Fitting a nanobody to a loop and strand of a thiamine-binding protein

A patch rich in charged side chains and exposed backbone is hard to bind, because every polar group buried gives up water and needs a new partner. That is the problem at this site on a bacterial thiamine-binding protein of the MTH1187 family, where an acidic helix end runs through a short loop into a strand.

The target sequence is: MALLAISVAPGGTGSTSVSEYVAKAIKVATEDGRVKVELGPMFSTLEGEFEDVWEVARKMHLALVEAGAPRIATSIKIDDRRDKESTIESKMSALNSRL

The starting nanobody is: QVQLVESGGGSAQPGGSLRLSCAVSGSLYRISARGWFRQAPGKQRELVARIYVEDGKTNYADSVKGRFTISRDNGWNTVYLQSNSLKPEDSAVYYCNVQDVIPERRITNVYWGQGTQVTVSS

Computed backbone of the complex, before any changes:
Amino acid sequence: MALLAISVAPGGTGSTSVSEYVAKAIKVATEDGRVKVELGPMFSTLEGEFEDVWEVARKMHLALVEAGAPRIATSIKIDDRRDKESTIESKMSALNSRL
Amino acid sequence: QVQLVESGGGSAQPGGSLRLSCAVSGSLYRISARGWFRQAPGKQRELVARIYVEDGKTNYADSVKGRFTISRDNGWNTVYLQSNSLKPEDSAVYYCNVQDVIPERRITNVYWGQGTQVTVSS
Repeated sequence: MALLAISVAPGGTGSTSVSEYVAKAIKVATEDGRVKVELGPMFSTLEGEFEDVWEVARKMHLALVEAGAPRIATSIKIDDRRDKESTIESKMSALNSRL
Repeated sequence: QVQLVESGGGSAQPGGSLRLSCAVSGSLYRISARGWFRQAPGKQRELVARIYVEDGKTNYADSVKGRFTISRDNGWNTVYLQSNSLKPEDSAVYYCNVQDVIPERRITNVYWGQGTQVTVSS
């Protein structure tokens, strides 16, 4: 299991709403159906098999291409822990136990 | 404890048929979709068919349109994949899944079955 945090943003769209482009990318992720999706205010988190989270992230970036964004800034962070299972819940539980 | 159990896999000749079943049990918040995916050796897991609970609409991979049909029972406890006109390229492990939505937490969960092998002779 891997976690992938992703943020996509269009550039050079003038006054076009960034949230419209981001909504299209999020719809791609939830409609793909291979990975768990948790929405966040700055990043969305994907949870699933490494190859699945990577492919869904690629599709989210390409959704902005298909929407006509002339420039796209995508930030990705991957946590691919292979010595034990890591999930959104397990990482949040570990953090919460230290607060 | 959400469990998905596939059945109906096995061997077929080209042009043959198989009917796959997937039963779901356990506590789910709100099922939004049921689906079938497949994975051949060395390939990514790909969508085969999905059915949405809200409106009953379906989505099929182009490679199976006209040959495969997804359906469900009245209670959404079991979904089926009727797989007709099977080809050797349909050989794969078939997984059913469930999308479960928790809107107030902005989470879309996905749960997977263990998979069932479908083998079509070449």

Numbering is sequential along each chain and follows no antibody scheme. All structures and binding effects here are computed estimates, which only experiments could confirm.

In the starting model, the binder's CDR3 lies along the target strand, with Arg106 and Thr108 making backbone-to-backbone hydrogen bonds to target Leu39 and Val37. Binder Ile107 rests against target Glu38, and binder Asn109 hydrogen-bonds to target Lys36. Other binder side chains bond to the backbone of the target's helix end and loop: Gln99 to Thr30, Arg50 to Glu31 and Asp32, and Asn97 to Gly33. Binder Phe37, Val110 and Trp112 pack around the loop, while framework Arg45 hydrogen-bonds to target Arg34 and forms a salt bridge with target Asp52.

Each round mutates the parent sequence, meaning the best binder so far.

Round 1 combines Tyr29→Asp in CDR1, Tyr52→Trp in CDR2 and Arg106→Gly in CDR3. According to the prediction, this variant binds worse than the parent sequence. Position 29 has no steady contact either way, and Trp52 loses the tyrosine's slight touch on target Glu31. Gly106 keeps the backbone bond to target Leu39 but has no side chain to pack there, and the neighbouring contacts with target Glu38 and Lys36 disappear. Although binder Thr108 gains packing on target Val37, the strand may be held more loosely overall.

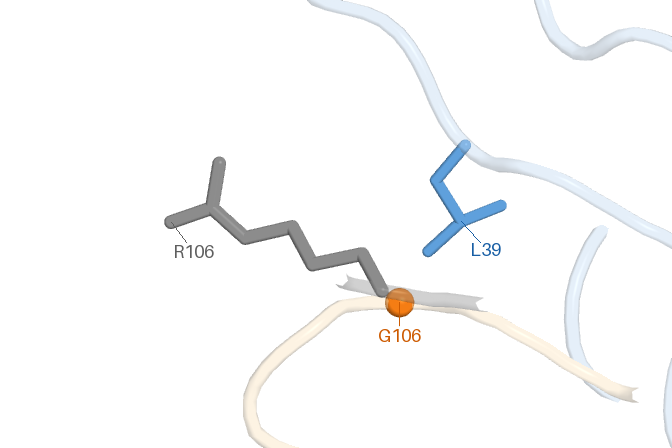
Arg106→Gly beside target Leu39, with the old side chain in gray, the new residue in orange and the target in blue. Each close-up shows one of several predicted models, with close polar atoms joined by dashes; a bond that most other predictions lack is treated as absent in the text.

Round 2 tries Ile107→Tyr alone. With the parent sequence as the baseline, it lowers predicted affinity. The ring still lies against target Glu38 and now reaches target Lys36 too, so the contacts do not explain the loss.

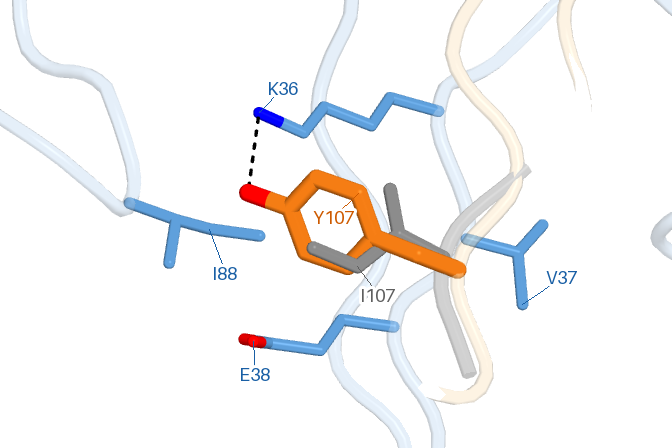
Ile107→Tyr with target Lys36, Val37, Glu38 and Ile88.

Round 3 makes Arg106→Met, Ile107→Asn and Thr108→Ile. Set against the parent sequence, the variant is predicted to bind far more weakly. The whole segment that paired with the target strand has changed, and the nanobody can no longer be placed reliably, leaving no new contacts to interpret.

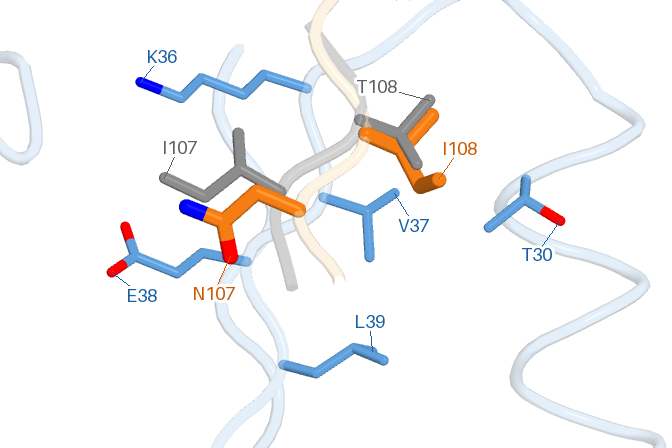
Thr108→Ile and Ile107→Asn near target Thr30 and the strand from Lys36 to Leu39.

Round 4 pairs Arg50→Lys in CDR2 with Gln99→Glu in CDR3. With these, the modelled complex seems far more loosely bound, and its geometry is uncertain. Both original side chains bonded to target backbone. Lysine keeps the charge but lacks arginine's flat array of hydrogen-bond donors, and glutamate lacks glutamine's donor altogether, so either could be responsible.

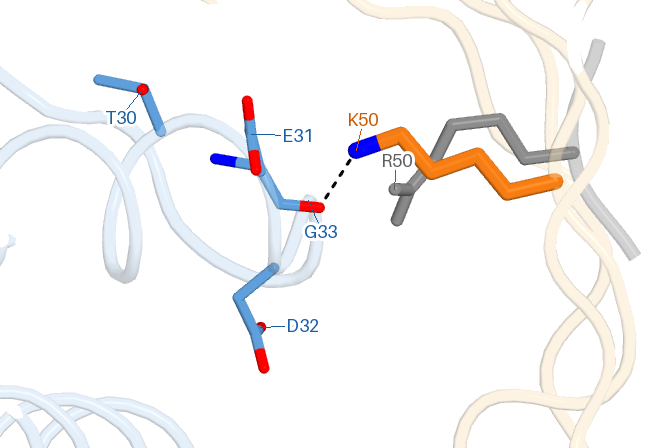
Arg50→Lys with target Thr30, Glu31, Asp32 and Gly33.

In round 5, Arg50→Ser with Thr108→Val makes for a far worse predicted binder. Ser50 loses the bonds to target Glu31 and Asp32, and binder Gln99 also lets go of target Thr30. Val108 retains the backbone bond to target Val37 and packs against target Thr30. The damage therefore probably comes from serine's short reach, though the mutations are not separated.

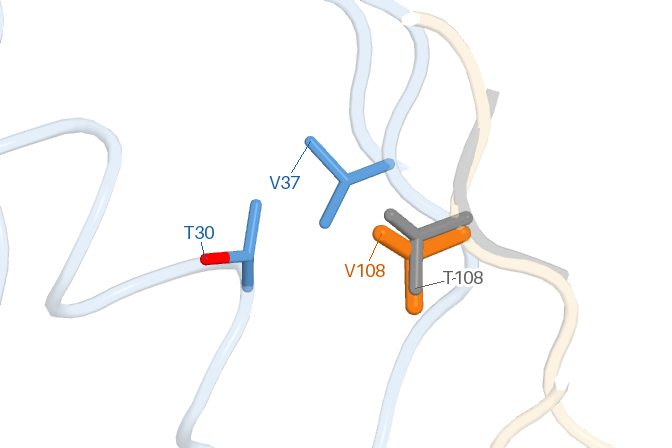
Thr108→Val beside target Thr30 and Val37.

Round 6 introduces Arg106→Ser, Thr108→Ile and Val110→Met. The prediction has this variant binding far worse than the parent sequence, with no dependable arrangement on the target. Val110 sat against target Gly33 and Val35, where a longer methionine might not fit, but the changes along the strand could matter as much.

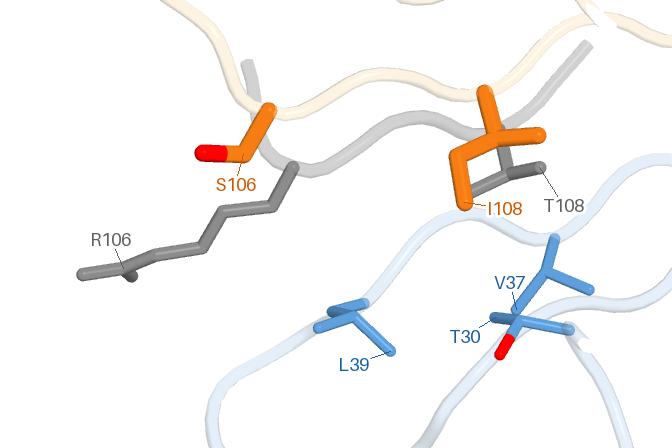
Thr108→Ile and Arg106→Ser, laid onto the parent's pose, with target Thr30, Val37 and Leu39.

Round 7 brings Arg50→Asn, Arg106→Tyr and Ile107→Tyr. Relative to the parent sequence, they sharply lower computed affinity, and no clear binding mode emerges. Tyr107 was already unfavourable alone, and asparagine is probably too short to replace Arg50 at the target's helix end.

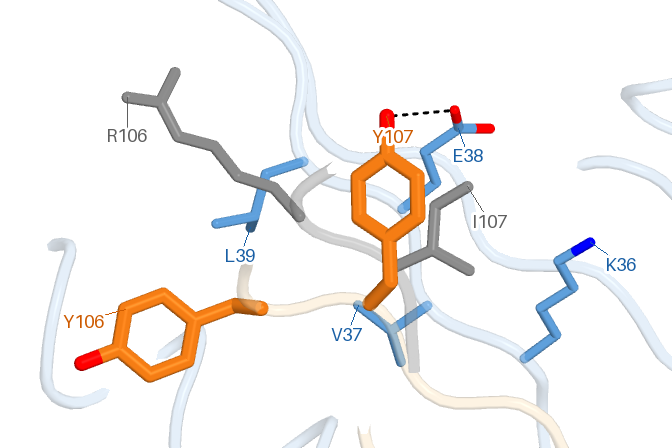
Arg106→Tyr and Ile107→Tyr along target Lys36, Val37, Glu38 and Leu39.

Round 8 tests Tyr52→Leu with Asn97→Gly. Compared with the parent sequence, the variant is expected to bind much more weakly, and its position on the target is unresolved. Tyr52 only grazed target Glu31, whereas Asn97 bonded to the backbone of target Gly33, so removing that amide is the likelier cause.

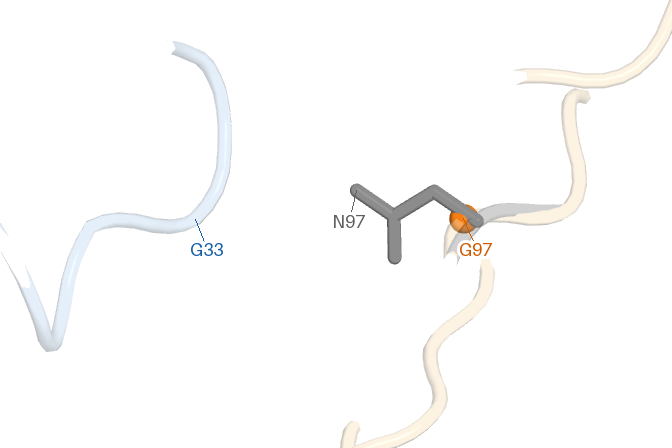
Asn97→Gly, superimposed on the parent's pose, beside target Gly33.

With Arg50→Tyr and Asn97→His in round 9, the computed complex looks much looser and has no trustworthy geometry. Both new side chains can form hydrogen bonds, but their rigid rings may not bring donors to the target backbone from Glu31 to Gly33 as the originals did.

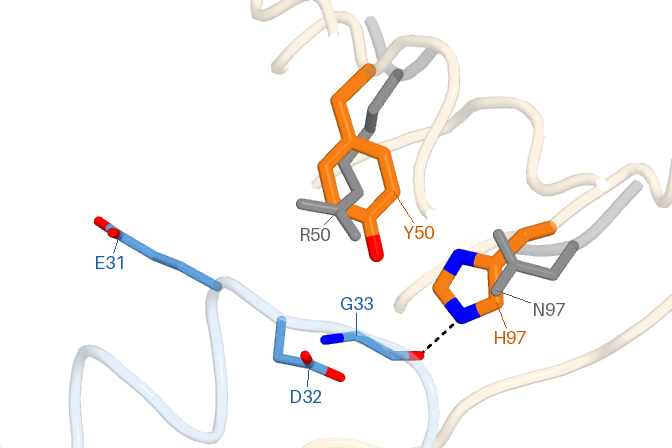
Arg50→Tyr and Asn97→His with target Glu31, Asp32 and Gly33.

In round 10, Gln99→Glu alone makes for a far worse binder in the prediction, one that cannot be positioned with confidence. The shape hardly changes, which points to chemistry. Glutamine can donate a hydrogen bond to the backbone of target Thr30, while glutamate cannot and brings negative charge close to target Glu31 and Asp32. This mutation could account for round 4 by itself, so the effect of Lys50 remains unknown.

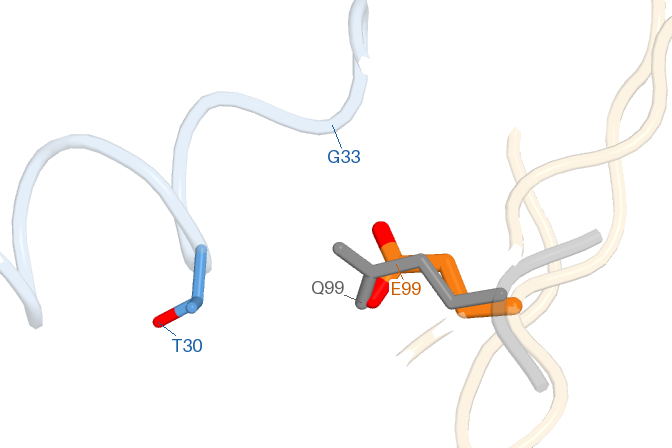
Gln99→Glu, laid onto the parent's pose, with target Thr30 and Gly33.

Round 11 isolates Ile107→Asn, which greatly lowers predicted affinity from the parent's level. Asparagine still contacts target Glu38 and adds a hydrogen bond to the backbone of target Leu39, but binder Arg106 loses its own backbone bond to that residue. The new side chain seems to compete with the strand pairing, a reminder that a new hydrogen bond can displace a more useful one.

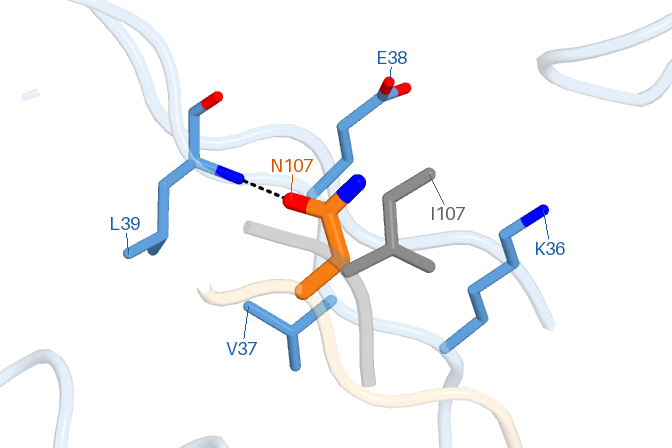
Ile107→Asn against the target strand from Lys36 to Leu39.

Round 12, still working from the starting nanobody, combines Tyr52→Phe, Val53→Thr and Arg106→Gly. This variant is predicted to bind more tightly and becomes the parent sequence. Neither CDR2 residue holds a steady contact, and Gly106 keeps only the backbone bond to target Leu39. Elsewhere, binder Gln44 gains packing on target Glu51, and binder Val110 on target Arg34. The nanobody may have settled a little differently, but the local contacts do not explain the gain, and Gly106 also appeared in the weaker variant of round 1.

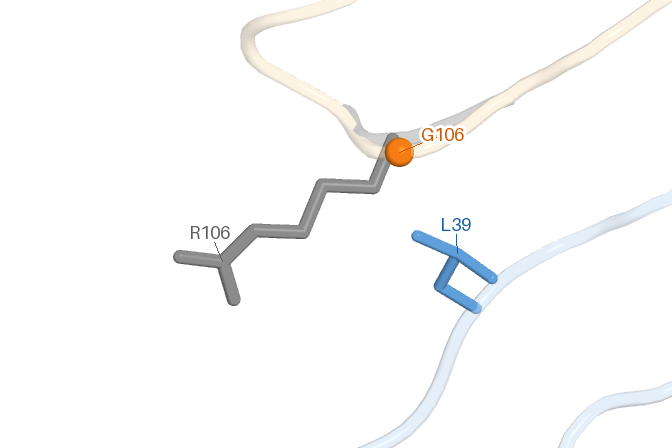
Arg106→Gly next to target Leu39.

With Thr108→Trp in round 13, the modelled complex seems more tightly bound, and the mutation is carried forward. In this parent, threonine already touches target Thr30 and bonds to the backbone of target Val37. Tryptophan preserves both and also packs against target Val37 and Leu39. The gain belongs to this one mutation, probably because the indole covers nonpolar surface between helix and strand without disturbing the pairing.

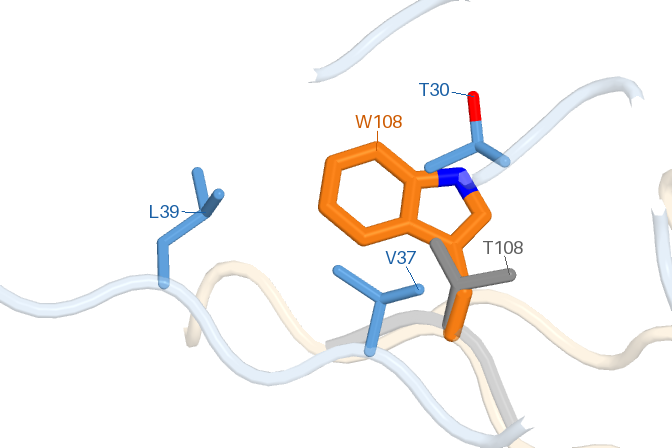
Thr108→Trp with target Thr30, Val37 and Leu39.

In round 14, Phe52→Trp with Gly106→Lys makes for a better predicted binder, and both join the parent sequence. Trp52 packs against target Glu31, which phenylalanine at most brushed, and Lys106 restores side-chain packing on target Leu39 while keeping the backbone bond. Binder Phe37, Gln99 and Val110 also close in on target Gly33. Either mutation could drive the gain. Trp52 made no steady contact in round 1, so its fit seems to depend on its surroundings.

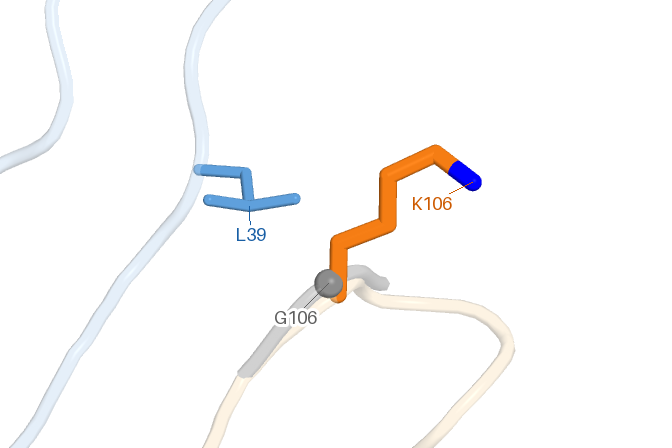
Gly106→Lys beside target Leu39.

Round 15 makes Gln99→Tyr, Asn109→Tyr and Val110→Lys. By the prediction, this variant binds far worse than the parent sequence and finds no well-defined placement. Asn109 by now only skims target Lys36, but Gln99 bonds to target Thr30 and Val110 fits against the target loop from Gly33 to Val35. A bulky ring at 99 and a positive charge next to target Arg34 are both plausible causes.

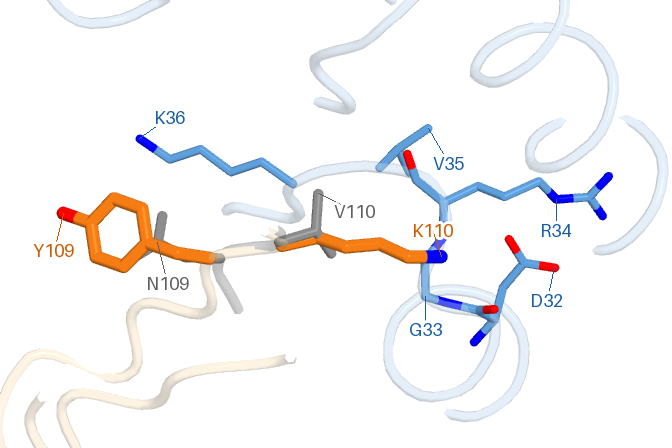
Val110→Lys and Asn109→Tyr, overlaid on the parent's pose, with the target from Asp32 to Lys36.

Round 16 combines Arg50→Asn, Asn97→Gly and Asn109→Phe. With the parent sequence as the baseline, expected affinity falls steeply, and the docking is too uncertain to read. The side chains that bonded to the backbone of target Glu31, Asp32 and Gly33 are replaced together, which probably matters more than the change at the lightly engaged position 109.

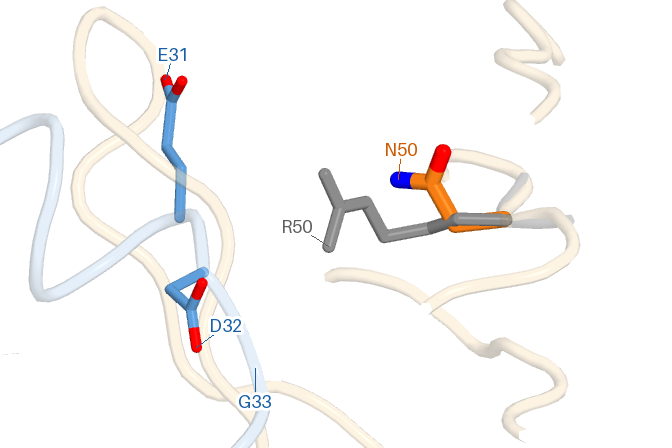
Arg50→Asn, laid onto the parent's pose, with target Glu31, Asp32 and Gly33.

Round 17 tries Trp52→Tyr, Lys106→Asn and Asn109→Arg. Set against the parent sequence, the variant is predicted to bind more weakly. Asn106 keeps the bond and packing at target Leu39, and Arg109 packs against target Lys36, though this brings like charges together. Tyr52 scarcely reaches target Glu31, binder Arg50 loses its bond to target Asp32, and binder Phe37 and Gln99 stop packing on target Gly33. A looser hold on the helix end and loop may explain the result.

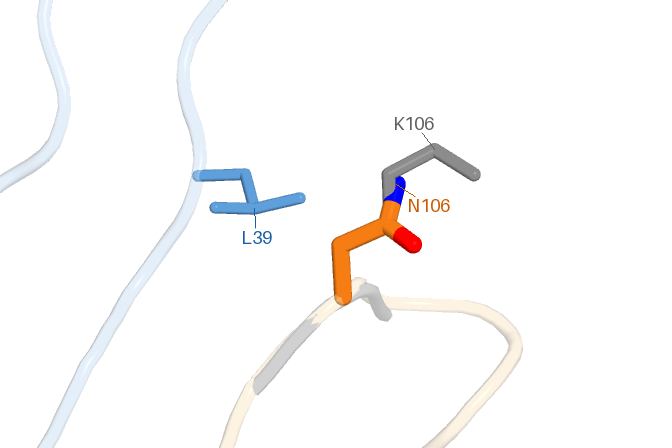
Lys106→Asn next to target Leu39.

The best design overall is the one from round 14, which differs from the start by Tyr52→Trp, Val53→Thr, Arg106→Lys and Thr108→Trp. It is predicted to bind far better than the starting nanobody, with a confidently modelled interface.

Its sequence is: QVQLVESGGGSAQPGGSLRLSCAVSGSLYRISARGWFRQAPGKQRELVARIWTEDGKTNYADSVKGRFTISRDNGWNTVYLQSNSLKPEDSAVYYCNVQDVIPERKIWNVYWGQGTQVTVSS

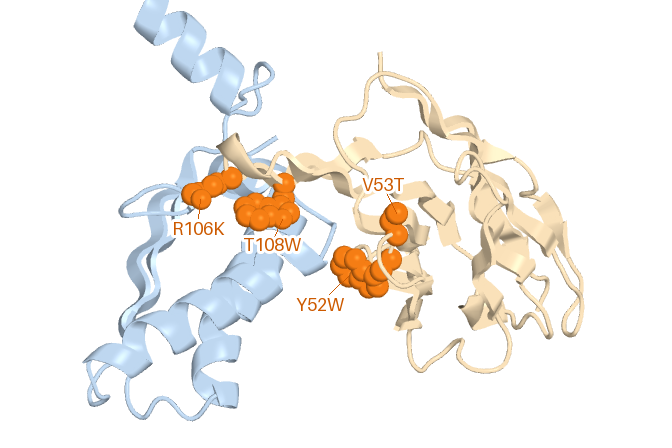
The final complex, with the target in pale blue, the binder in pale orange and the side chains that differ from the start as orange spheres.

For this target, the predictions favor a binder that satisfies exposed backbone and packs closely around it. At the target's helix end and loop, that means hydrogen-bond donors of suitable reach: binder Arg50, Asn97 and Gln99. Every variant altering any of them fares far worse, although only Gln99 is tested alone. Binder Val110, Phe37 and Trp112 supply nonpolar packing around the loop, and Arg45 pairs with target Asp52, though these framework residues are never varied.

Along the strand, the predictions favor intact backbone pairing from binder positions 106 and 108, isoleucine at 107 and a broad tryptophan at 108. The side chain at 106 appears more forgiving, with lysine there and tryptophan at 52 the best combination seen. They disfavor glutamate at 99, asparagine or tyrosine at 107 and, less certainly, long or charged replacements for Val110.